Reading a nanobody interface on a DUF309 domain, one mutation at a time

The target here is a DUF309 domain-containing protein from Cyanophyceae, and the binder is a nanobody, a single antibody domain that reaches its partner mainly through three loops called CDR1, CDR2 and CDR3. Every structure and every binding outcome below is computed by a model that judges predicted interfaces; none is measured in a laboratory.

Target sequence: MPSSSFWQGVTQFNQQQFYDCHDTFEELWMEAPIYDRAFYQGLLQIAVGCYHLSNSNWRGAVILLGEGMGRLEKYEPFYYQVNVSQLLDESNQLLDQLKEIGEEEIINWVEHFQATSLPKIVTVKEENNDS

Starting nanobody: QVQLVESGGGLVQAGGSLRLSCAASGFTLSTYSTYWYRQAPGKEREWVAAIQLLPPKIRYADSVKGRFTISRDNAKNTVYLQMNSLKPEDTAVYYCNVFDLGGGYGGTEYWGQGTQVTVSA

This is the structural model for those sequences.
């Protein structure tokens, strides 16, 4: 079950504090039960991919987005109240854009990139108040 | 080519000490976060200790805190695990692992082949 540290990591991700986010998810990853290890690694890899993008590191962004998405696939559609399918869809859209522009154009692309195009970790609202 | 080689394992009585080494070749160890893991027979591999780079800090699993010390010698490109006050529960194959989570190498992960530690009662 997710801890208060997990929700701290989600908040950091959504505030685009990707450096802090990766540290939080790495700590969770180190101690995770075997089934959850890939979940946390996938999340931290998407965060590090976004971090690399903000530093105009096209290769780091492409590699880590792809690897993180691959690790998250088995947790679709929802896991620990996270809408995993939406995170994967948004990450895939970003990855496709990066692959289309290529490494040579990354600096110019990042200068005009809107932060609202970065993936978000969307939580599933627990509306089940019925018994 | 990139390689991690653990050494220093062996048979030791409970209460004893061992020092494990993990020698890296083909890359500069100080540019990676470095981890020790262990796997006991019939159990999942578990994390033991870490030297994290971003931010720089040293971490230990609760089960070994106060007994184990991780360190790195950059001149020898080697990470160590000093294990004191050993218990039979510490019996496992010990692995070193490096992972670039925030450096410039795009998430490259390397594992050693492991070294056996056996602690007799």
């Amino acid at each position: 079950m997710p801890s208060s540290s997990f929700w701290q990591g989600v908040t950091q991700f959504n505030q685009q504090q990707f450096y802090d986010c990766h540290d939080t998810f790495e700590e969770l990853w180190m101690e995770a039960p075997i089934y959850d290890r890939a979940f946390y690694q996938g999340l931290l890899q998407i965060a590090v991919g976004c971090y690399h993008l903000s530093n105009s590191n096209w290769r780091g962004a492409v590699i880590l987005l792809g690897e993180g998405m691959g690790r998250l696939e088995k947790y679709e559609p929802f896991y620990y109240q996270v809408n995993v399918s939406q995170l994967l869809d948004e990450s895939n859209q970003l990855l496709d854009q990066l692959k289309e522009i290529g490494e040579e154009e990354i600096i110019n692309w990042v200068e005009h990139f809107q932060a609202t195009s970065l993936p978000k970790i969307v939580t599933v609202k627990e509306e089940n108040n019925d018994s | 080519q990139v390689q991690l080689v653990e050494s220093g394992g062996g048979l030791v009585q409970a209460g004893g000490s061992l020092r494990l080494s993990c020698a890296a070749s083909g890359f500069t160890l100080s540019t990676y976060s470095t981890y020790w893991y262990r796997q006991a027979p019939g159990k999942e591999r578990e994390w033991v200790a870490a030297i994290q780079l971003l931010p720089p800090k040293i971490r230990y699993a609760d089960s070994v805190k106060g007994r184990f010390t991780i360190s790195r010698d950059n001149a020898k490109n080697t990470v160590y695990l000093q294990m004191n006050s050993l218990k039979p529960e510490d019996t496992a194959v010990y692995y070193c692992n490096v992972f670039d989570l925030g450096g410039g190498y795009g998430g490259t992960e390397y594992w050693g082949q492991g070294t056996q530690v056996t602690v007799s009662a």

Residues are counted straight along each chain as shown, not by an antibody numbering scheme.

In the starting pose, the nanobody sits on a mostly helical surface of the target. From CDR1, binder Y35 hydrogen-bonds to target E26 and lies against W29 and M30. From CDR2, binder K57 forms a salt bridge with target D23, and R59 forms one with E27. L54 rests on Y19, and P55 on D23. From CDR3, L101 contacts E26 and L44. Two framework residues join in: Y37 meets R37 of the target, and W47 covers M30 and E31. Each trial below changes the best design so far, the incumbent, and asks what the model predicts.

Problem: Trial 1 makes R59I + L101F. Binder R59, in CDR2, holds target E27 through a salt bridge, while L101, in CDR3, lies against E26 and L44. Judge the R59I + L101F variant: does predicted binding to the target drop?

Solution: Yes, the model predicts a drop, and the starting design remains the incumbent. The variant's pose is too uncertain to read new contacts from. Isoleucine carries no charge, so it cannot replace the salt bridge to E27, which may be part of the cause. The pair does not show how much either mutation contributes.

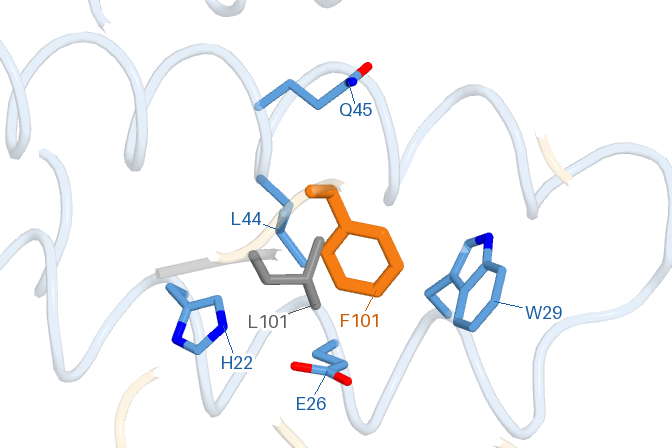
Close-up of L101F, with the old side chain in gray, the new one in orange and target residues H22, E26, W29, L44 and Q45 in blue. Only one of the repeated predictions is pictured each time, with dashes for its possible hydrogen bonds; the description keeps to bonds found in a majority of the models.

Problem: Trial 2 makes A50W + L101N. Binder A50, in CDR2, only grazes target M30; L101 again contacts E26 and L44. Would you keep the A50W + L101N variant or drop it?

Solution: Drop it; predicted binding suffers, and the incumbent stays. No reliable placement emerges for either new side chain. Tryptophan is much bulkier than alanine, and asparagine is polar where leucine was greasy, so either change could plausibly hurt. The trial cannot separate them.

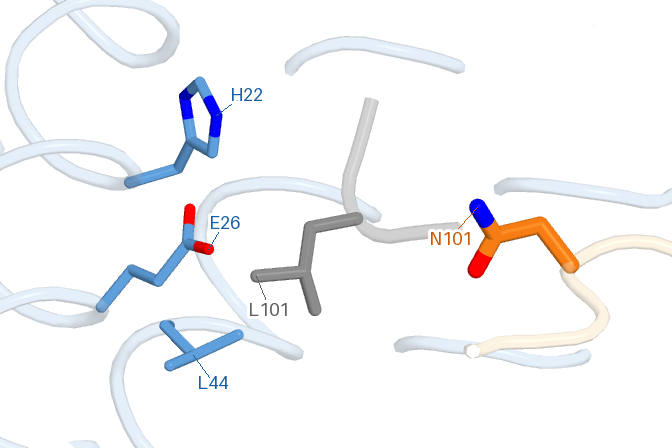
Close-up of L101N, laid onto the earlier design's pose, with target residues H22, E26 and L44.

Problem: Trial 3 makes S33W + A50S. Binder S33, in CDR1, has slight contact with target E26, and A50 has slight contact with M30. Does the S33W + A50S variant bind the target less well than the incumbent, by prediction?

Solution: Yes, less well, so the incumbent is unchanged. Once more the modelled pose is too unsure to give new contacts. The large tryptophan at position 33 may be hard to accommodate, but A50S came with it, and the blame cannot be assigned.

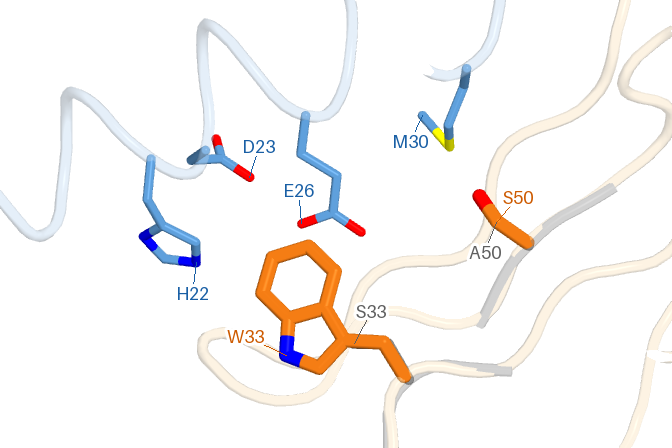
Close-up of S33W and A50S, laid onto the earlier design's pose, with target residues H22, D23, E26 and M30.

Problem: Trial 4 makes P55A. Binder P55, in CDR2, rests against target D23. True or false: P55A would cost the binder some of its predicted binding to the target.

Solution: False; a large gain is predicted, and P55A becomes the incumbent. A55 still rests against D23. Elsewhere, binder Y37 gains a hydrogen bond to the backbone of target M30, L54 reaches Y51, and N97 hydrogen-bonds to R37. Alanine is smaller and less rigid than proline, which may let the surrounding binder settle more closely.

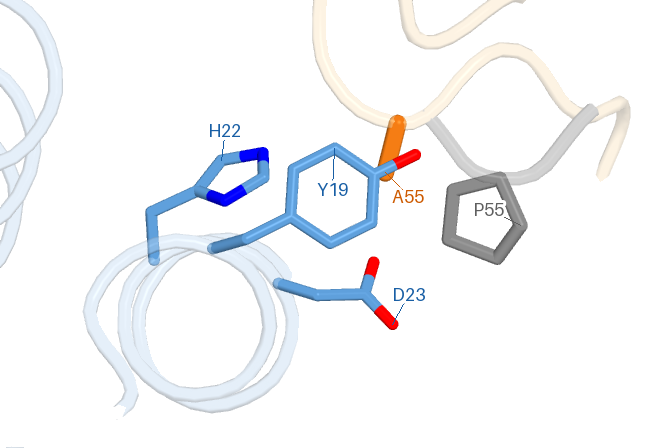
Close-up of P55A, with target residues Y19, H22 and D23.

Problem: Trial 5 makes A55E, at the same CDR2 position. In the incumbent, binder A55 lies against target D23. Judge the A55E variant: does predicted binding to the target drop?

Solution: Yes, it drops by a large margin, and A55 is retained. E55 leaves D23 and makes only faint contact with target Y19, while binder W47 loses its contact with E31. Glutamate and D23 are both negatively charged, so repulsion is a likely reason.

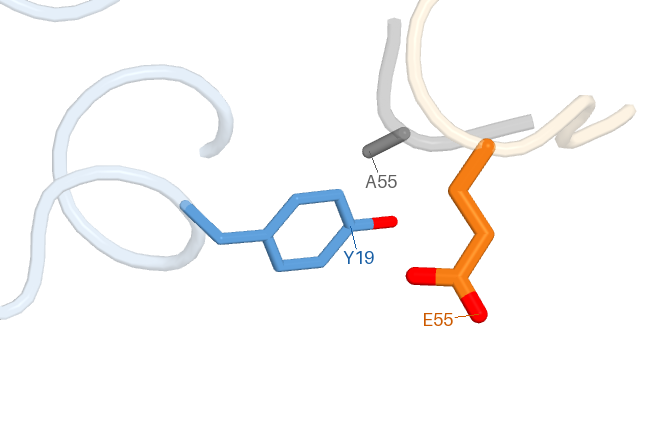
Close-up of A55E, with the old binder laid onto the new pose and target residue Y19 shown.

Problem: Trial 6 makes G102L. Binder G102, in CDR3, skims target H52 and G60. Would you keep the G102L variant or drop it?

Solution: Drop it; predicted binding suffers badly, and the incumbent stands. L102 touches V48 and H52 only lightly. Nearby, N97 loses its hydrogen bond to R37, F99 its contact with Q45, and L101 its backbone hydrogen bond to H52. Leucine is far larger than glycine, and its bulk may push this loop out of place.

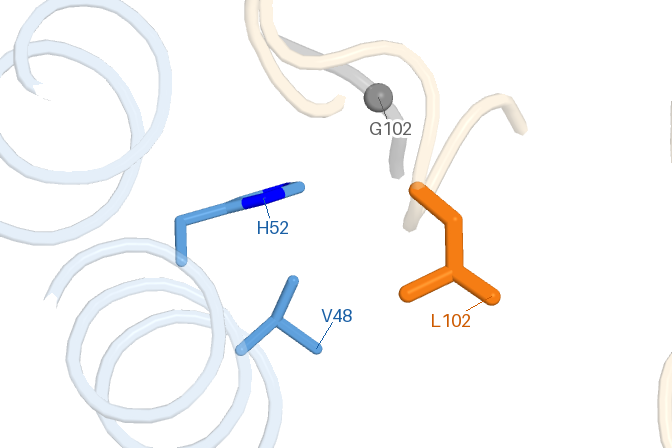
Close-up of G102L, with target residues V48 and H52.

Problem: Trial 7 makes R59Y. Binder R59, in CDR2, lies along target E27 and forms a salt bridge with it. Does the R59Y variant bind the target less well than the incumbent, by prediction?

Solution: Yes, much less well, and R59 stays. The model gives no dependable position for Y59. Tyrosine is aromatic but uncharged at neutral pH, so the salt bridge to acidic E27 cannot be kept. This mutation stands alone, so the predicted loss belongs to it.

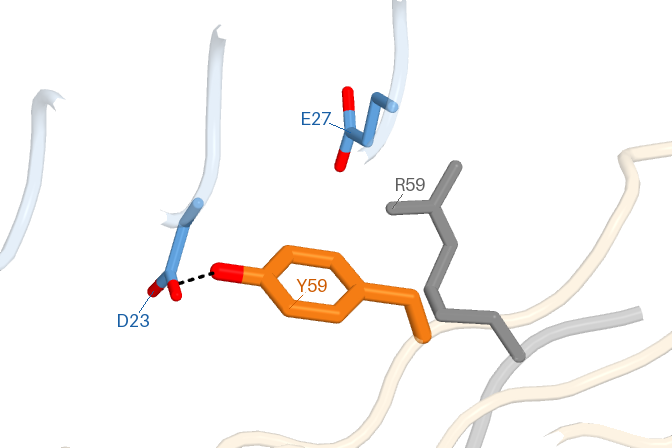
Close-up of R59Y, with target residues D23 and E27.

Problem: Trial 8 makes T108S. Binder T108, in CDR3, has no lasting contact with the target. True or false: T108S would cost the binder some of its predicted binding to the target.

Solution: False; predicted binding improves, and the incumbent now carries P55A + T108S. S108 lightly meets target Q45, E67 and R71, though binder Y37 loses its hydrogen bond to R37. Serine keeps the hydroxyl group and is slightly smaller, but these modest contacts do not fully explain the gain.

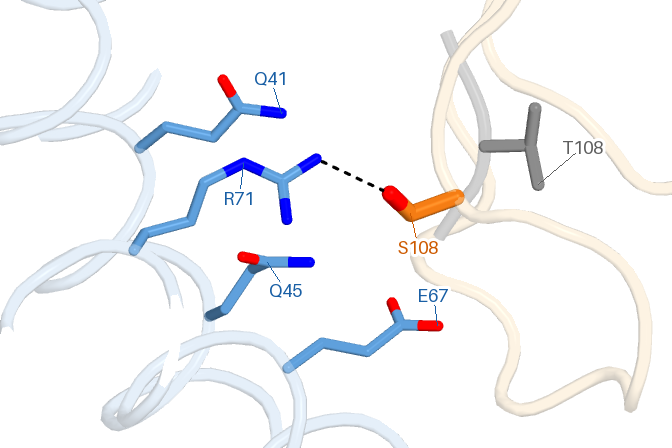
Close-up of T108S, with target residues Q41, Q45, E67 and R71.

Problem: Trial 9 makes L54Q. In the incumbent, binder L54, in CDR2, nestles against target H22, V48 and Y51. Judge the L54Q variant: does predicted binding to the target drop?

Solution: Yes, it drops sharply, and L54 is kept. Q54 sits against Y19 instead. Y37 regains its hydrogen bond to R37, but N97 and W111 lose their contacts with that same target residue, and F99 loses Q45. Glutamine is polar, so it probably suits the greasy surroundings of V48 and Y51 less well than leucine.

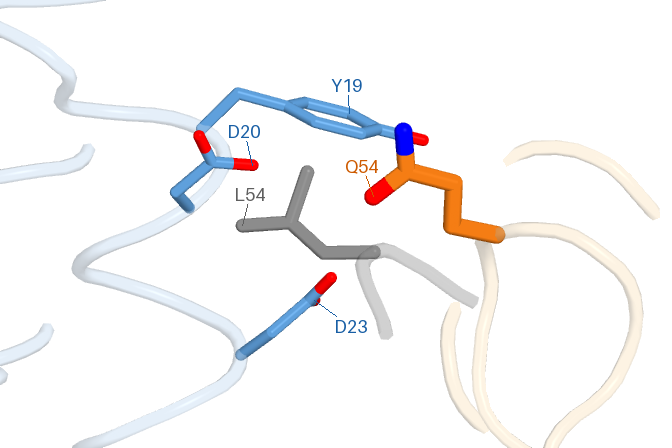
Close-up of L54Q, with the old binder laid onto the new pose and target residues Y19, D20 and D23.

Problem: Trial 10 makes G103P + G106R, both in CDR3. Binder G103 brushes target H52, R59, G60, I63 and L64, while G106 brushes E67. Would you keep the G103P + G106R variant or drop it?

Solution: Drop it; a large loss of binding is predicted, and the incumbent stays. P103 now rests on H52, and R106 lightly meets I63 and E67 without forming a salt bridge. Y37 gains a hydrogen bond to R37, but N97 loses its own to R37, and E109 loses one to Q41. Both replacements are bulkier than glycine, which may disturb the loop; their separate effects are unknown.

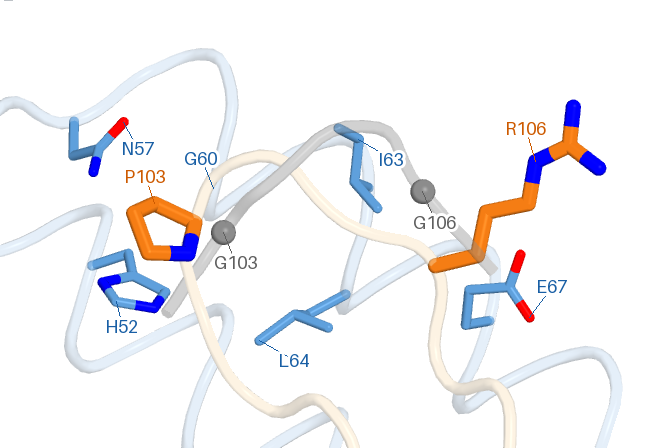
Close-up of G103P and G106R, with target residues H52, N57, G60, I63, L64 and E67.

Problem: Trial 11 makes F99L + G102S, both in CDR3. Binder F99 lies against target W29, Q41, L44 and Q45, and G102 has faint contact with H52 and N57. Does the F99L + G102S variant bind the target less well than the incumbent, by prediction?

Solution: No, it binds better, by prediction, and both mutations are carried forward. L99 keeps only W29, while S102 adds light contact with G60 and L64. E109 loses its hydrogen bond to Q41. The contacts do not account for the gain, and the pair leaves the credit unassigned.

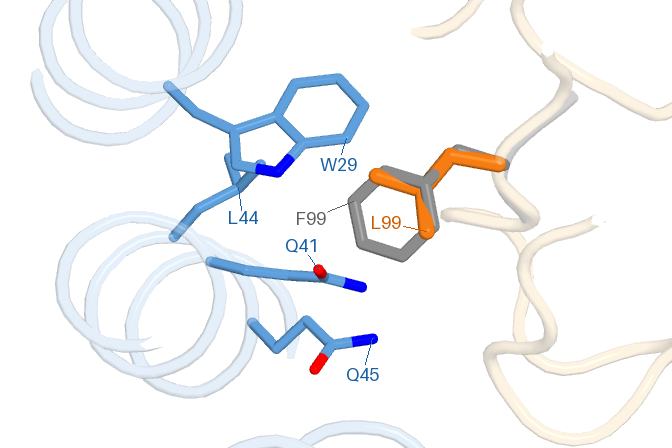
Close-up of F99L, with target residues W29, Q41, L44 and Q45.

Problem: Trial 12 makes L99F + L101Y, which returns position 99 to its original phenylalanine. Binder L99 rests on target W29; L101 lies against L44 and V48 and makes a backbone hydrogen bond to H52. True or false: L99F + L101Y would cost the binder some of its predicted binding to the target.

Solution: True, predicted binding is lost, and the incumbent keeps both leucines. Yet contacts are added: Y101 hydrogen-bonds to E26 and keeps L44, V48 and the H52 bond. F99 moves to Q45, Y105 reaches R59, and S108 hydrogen-bonds to E67. The visible contacts do not explain the loss, nor which mutation causes it.

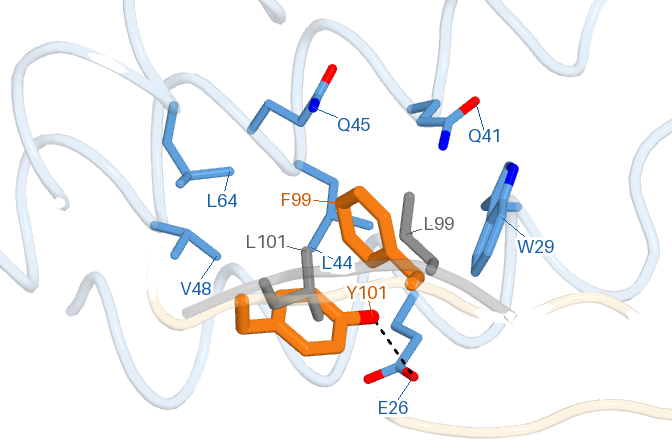
Close-up of L99F and L101Y, with target residues E26, W29, Q41, L44, Q45, V48 and L64.

Problem: Trial 13 makes A50D. Binder A50, in CDR2, only just meets target M30. Judge the A50D variant: does predicted binding to the target drop?

Solution: Yes, it drops heavily, so A50 stays. D50 still has only slight contact with M30, even as Y35 settles against E26 and R59 adds a salt bridge with E26. Aspartate brings a negative charge to a surface already rich in acidic residues, a plausible reason for the loss despite those gains.

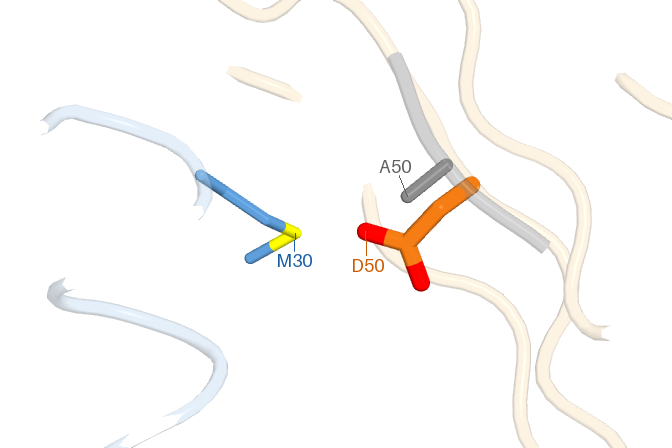
Close-up of A50D, with target residue M30.

Problem: Trial 14 makes L101K + G107A, both in CDR3. Binder L101 covers target L44 and V48 and makes a backbone hydrogen bond to H52; G107 makes a backbone hydrogen bond to Q45. Would you keep the L101K + G107A variant or drop it?

Solution: Drop it; predicted binding suffers greatly, and the incumbent remains. K101 gains a salt bridge with E26 and a hydrogen bond to H22, and still lies against V48, but it leaves L44. A107 only skims E67, without the bond to Q45. Y37 loses M30, L54 loses Y51 and N97 loses R37. A charged lysine may suit the greasy L44 and V48 poorly, though G107A may share the blame.

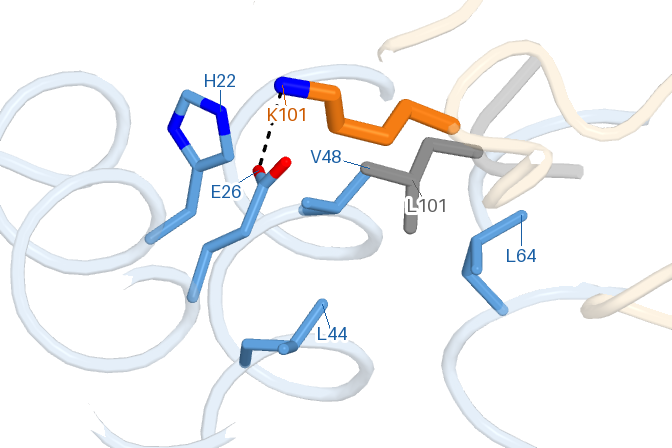
Close-up of L101K, with target residues H22, E26, L44, V48 and L64.

Problem: Trial 15 makes D100R. Binder D100, in CDR3, has a slight contact with target L64. Does the D100R variant bind the target less well than the incumbent, by prediction?

Solution: No, it binds better, by prediction, and D100R joins the incumbent. R100 forms a salt bridge with target E67. In CDR2, Q52 now meets M30, and L54 and A55 each make a backbone hydrogen bond to Y19. Swapping a negative side chain for a positive one near acidic E67 is the likely reason.

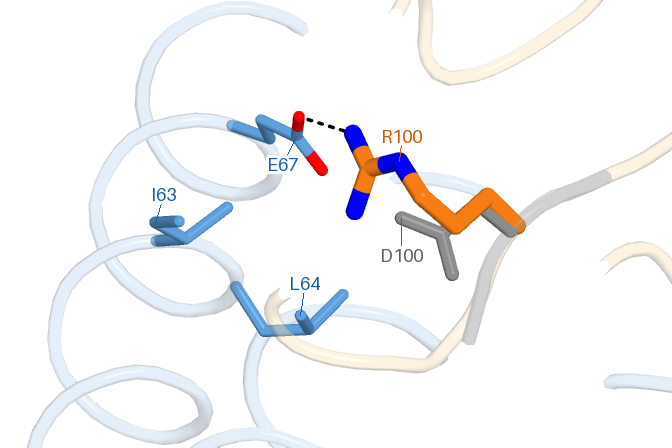
Close-up of D100R, with target residues I63, L64 and E67.

Problem: Trial 16 makes S33R. Binder S33, in CDR1, lightly meets target E26. True or false: S33R would cost the binder some of its predicted binding to the target.

Solution: True, a large loss is predicted, and S33 stays. R33 has no trustworthy placement. Its positive charge might seem to suit E26, so its much greater size is the likelier problem.

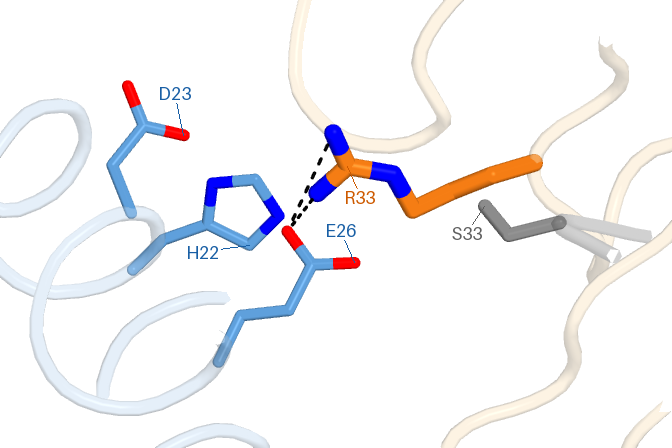
Close-up of S33R, with target residues H22, D23 and E26.

The best design overall is the incumbent from trial 15, carrying P55A + F99L + D100R + G102S + T108S. Its predicted binding is far better than that of the starting design.

Final nanobody: QVQLVESGGGLVQAGGSLRLSCAASGFTLSTYSTYWYRQAPGKEREWVAAIQLLAPKIRYADSVKGRFTISRDNAKNTVYLQMNSLKPEDTAVYYCNVLRLSGGYGGSEYWGQGTQVTVSA

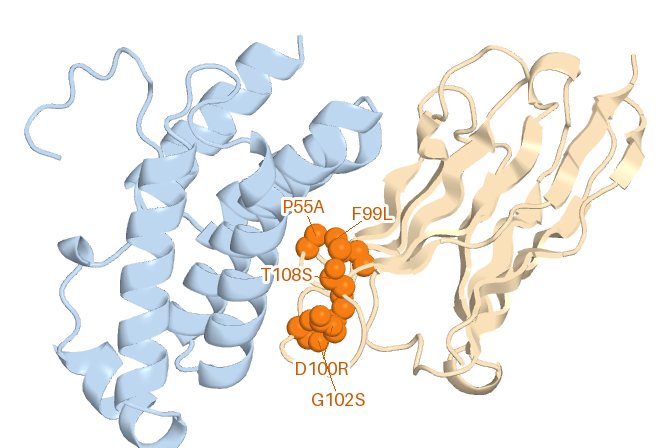
The whole final complex, with the target in pale blue, the binder in pale orange and the side chains that differ from the start as orange spheres.

What does this target want from a binder? The predictions favor matching its acidic residues with positive charge: binder R59 on E27, R100 on E67 and K57 on D23, though K57 was never varied. They favor greasy leucine at position 54, against H22, V48 and Y51. Leucine also looks best at 101, beside L44 and V48, but every replacement there came with a second mutation.

Where the binder passes close to the target, modest side chains fare best. Alanine suits position 55, where proline and glutamate both do worse. Serine at 33 and alanine at 50 are worth keeping, and serine is favored at 108. At 102, leucine is harmful; serine is acceptable, though its gain is shared with F99L. Leucine at 99 looks preferable to phenylalanine, again only from paired mutations. The glycines at 103, 106 and 107 are best left alone until each is tested singly.

Avoid adding negative charge at 50 or 55, giving up the charge of R59, or placing a polar side chain at 54. Be wary, too, of judging by contacts alone: L101Y and L101K both gain bonds to E26, yet the variants carrying them are predicted to bind less well.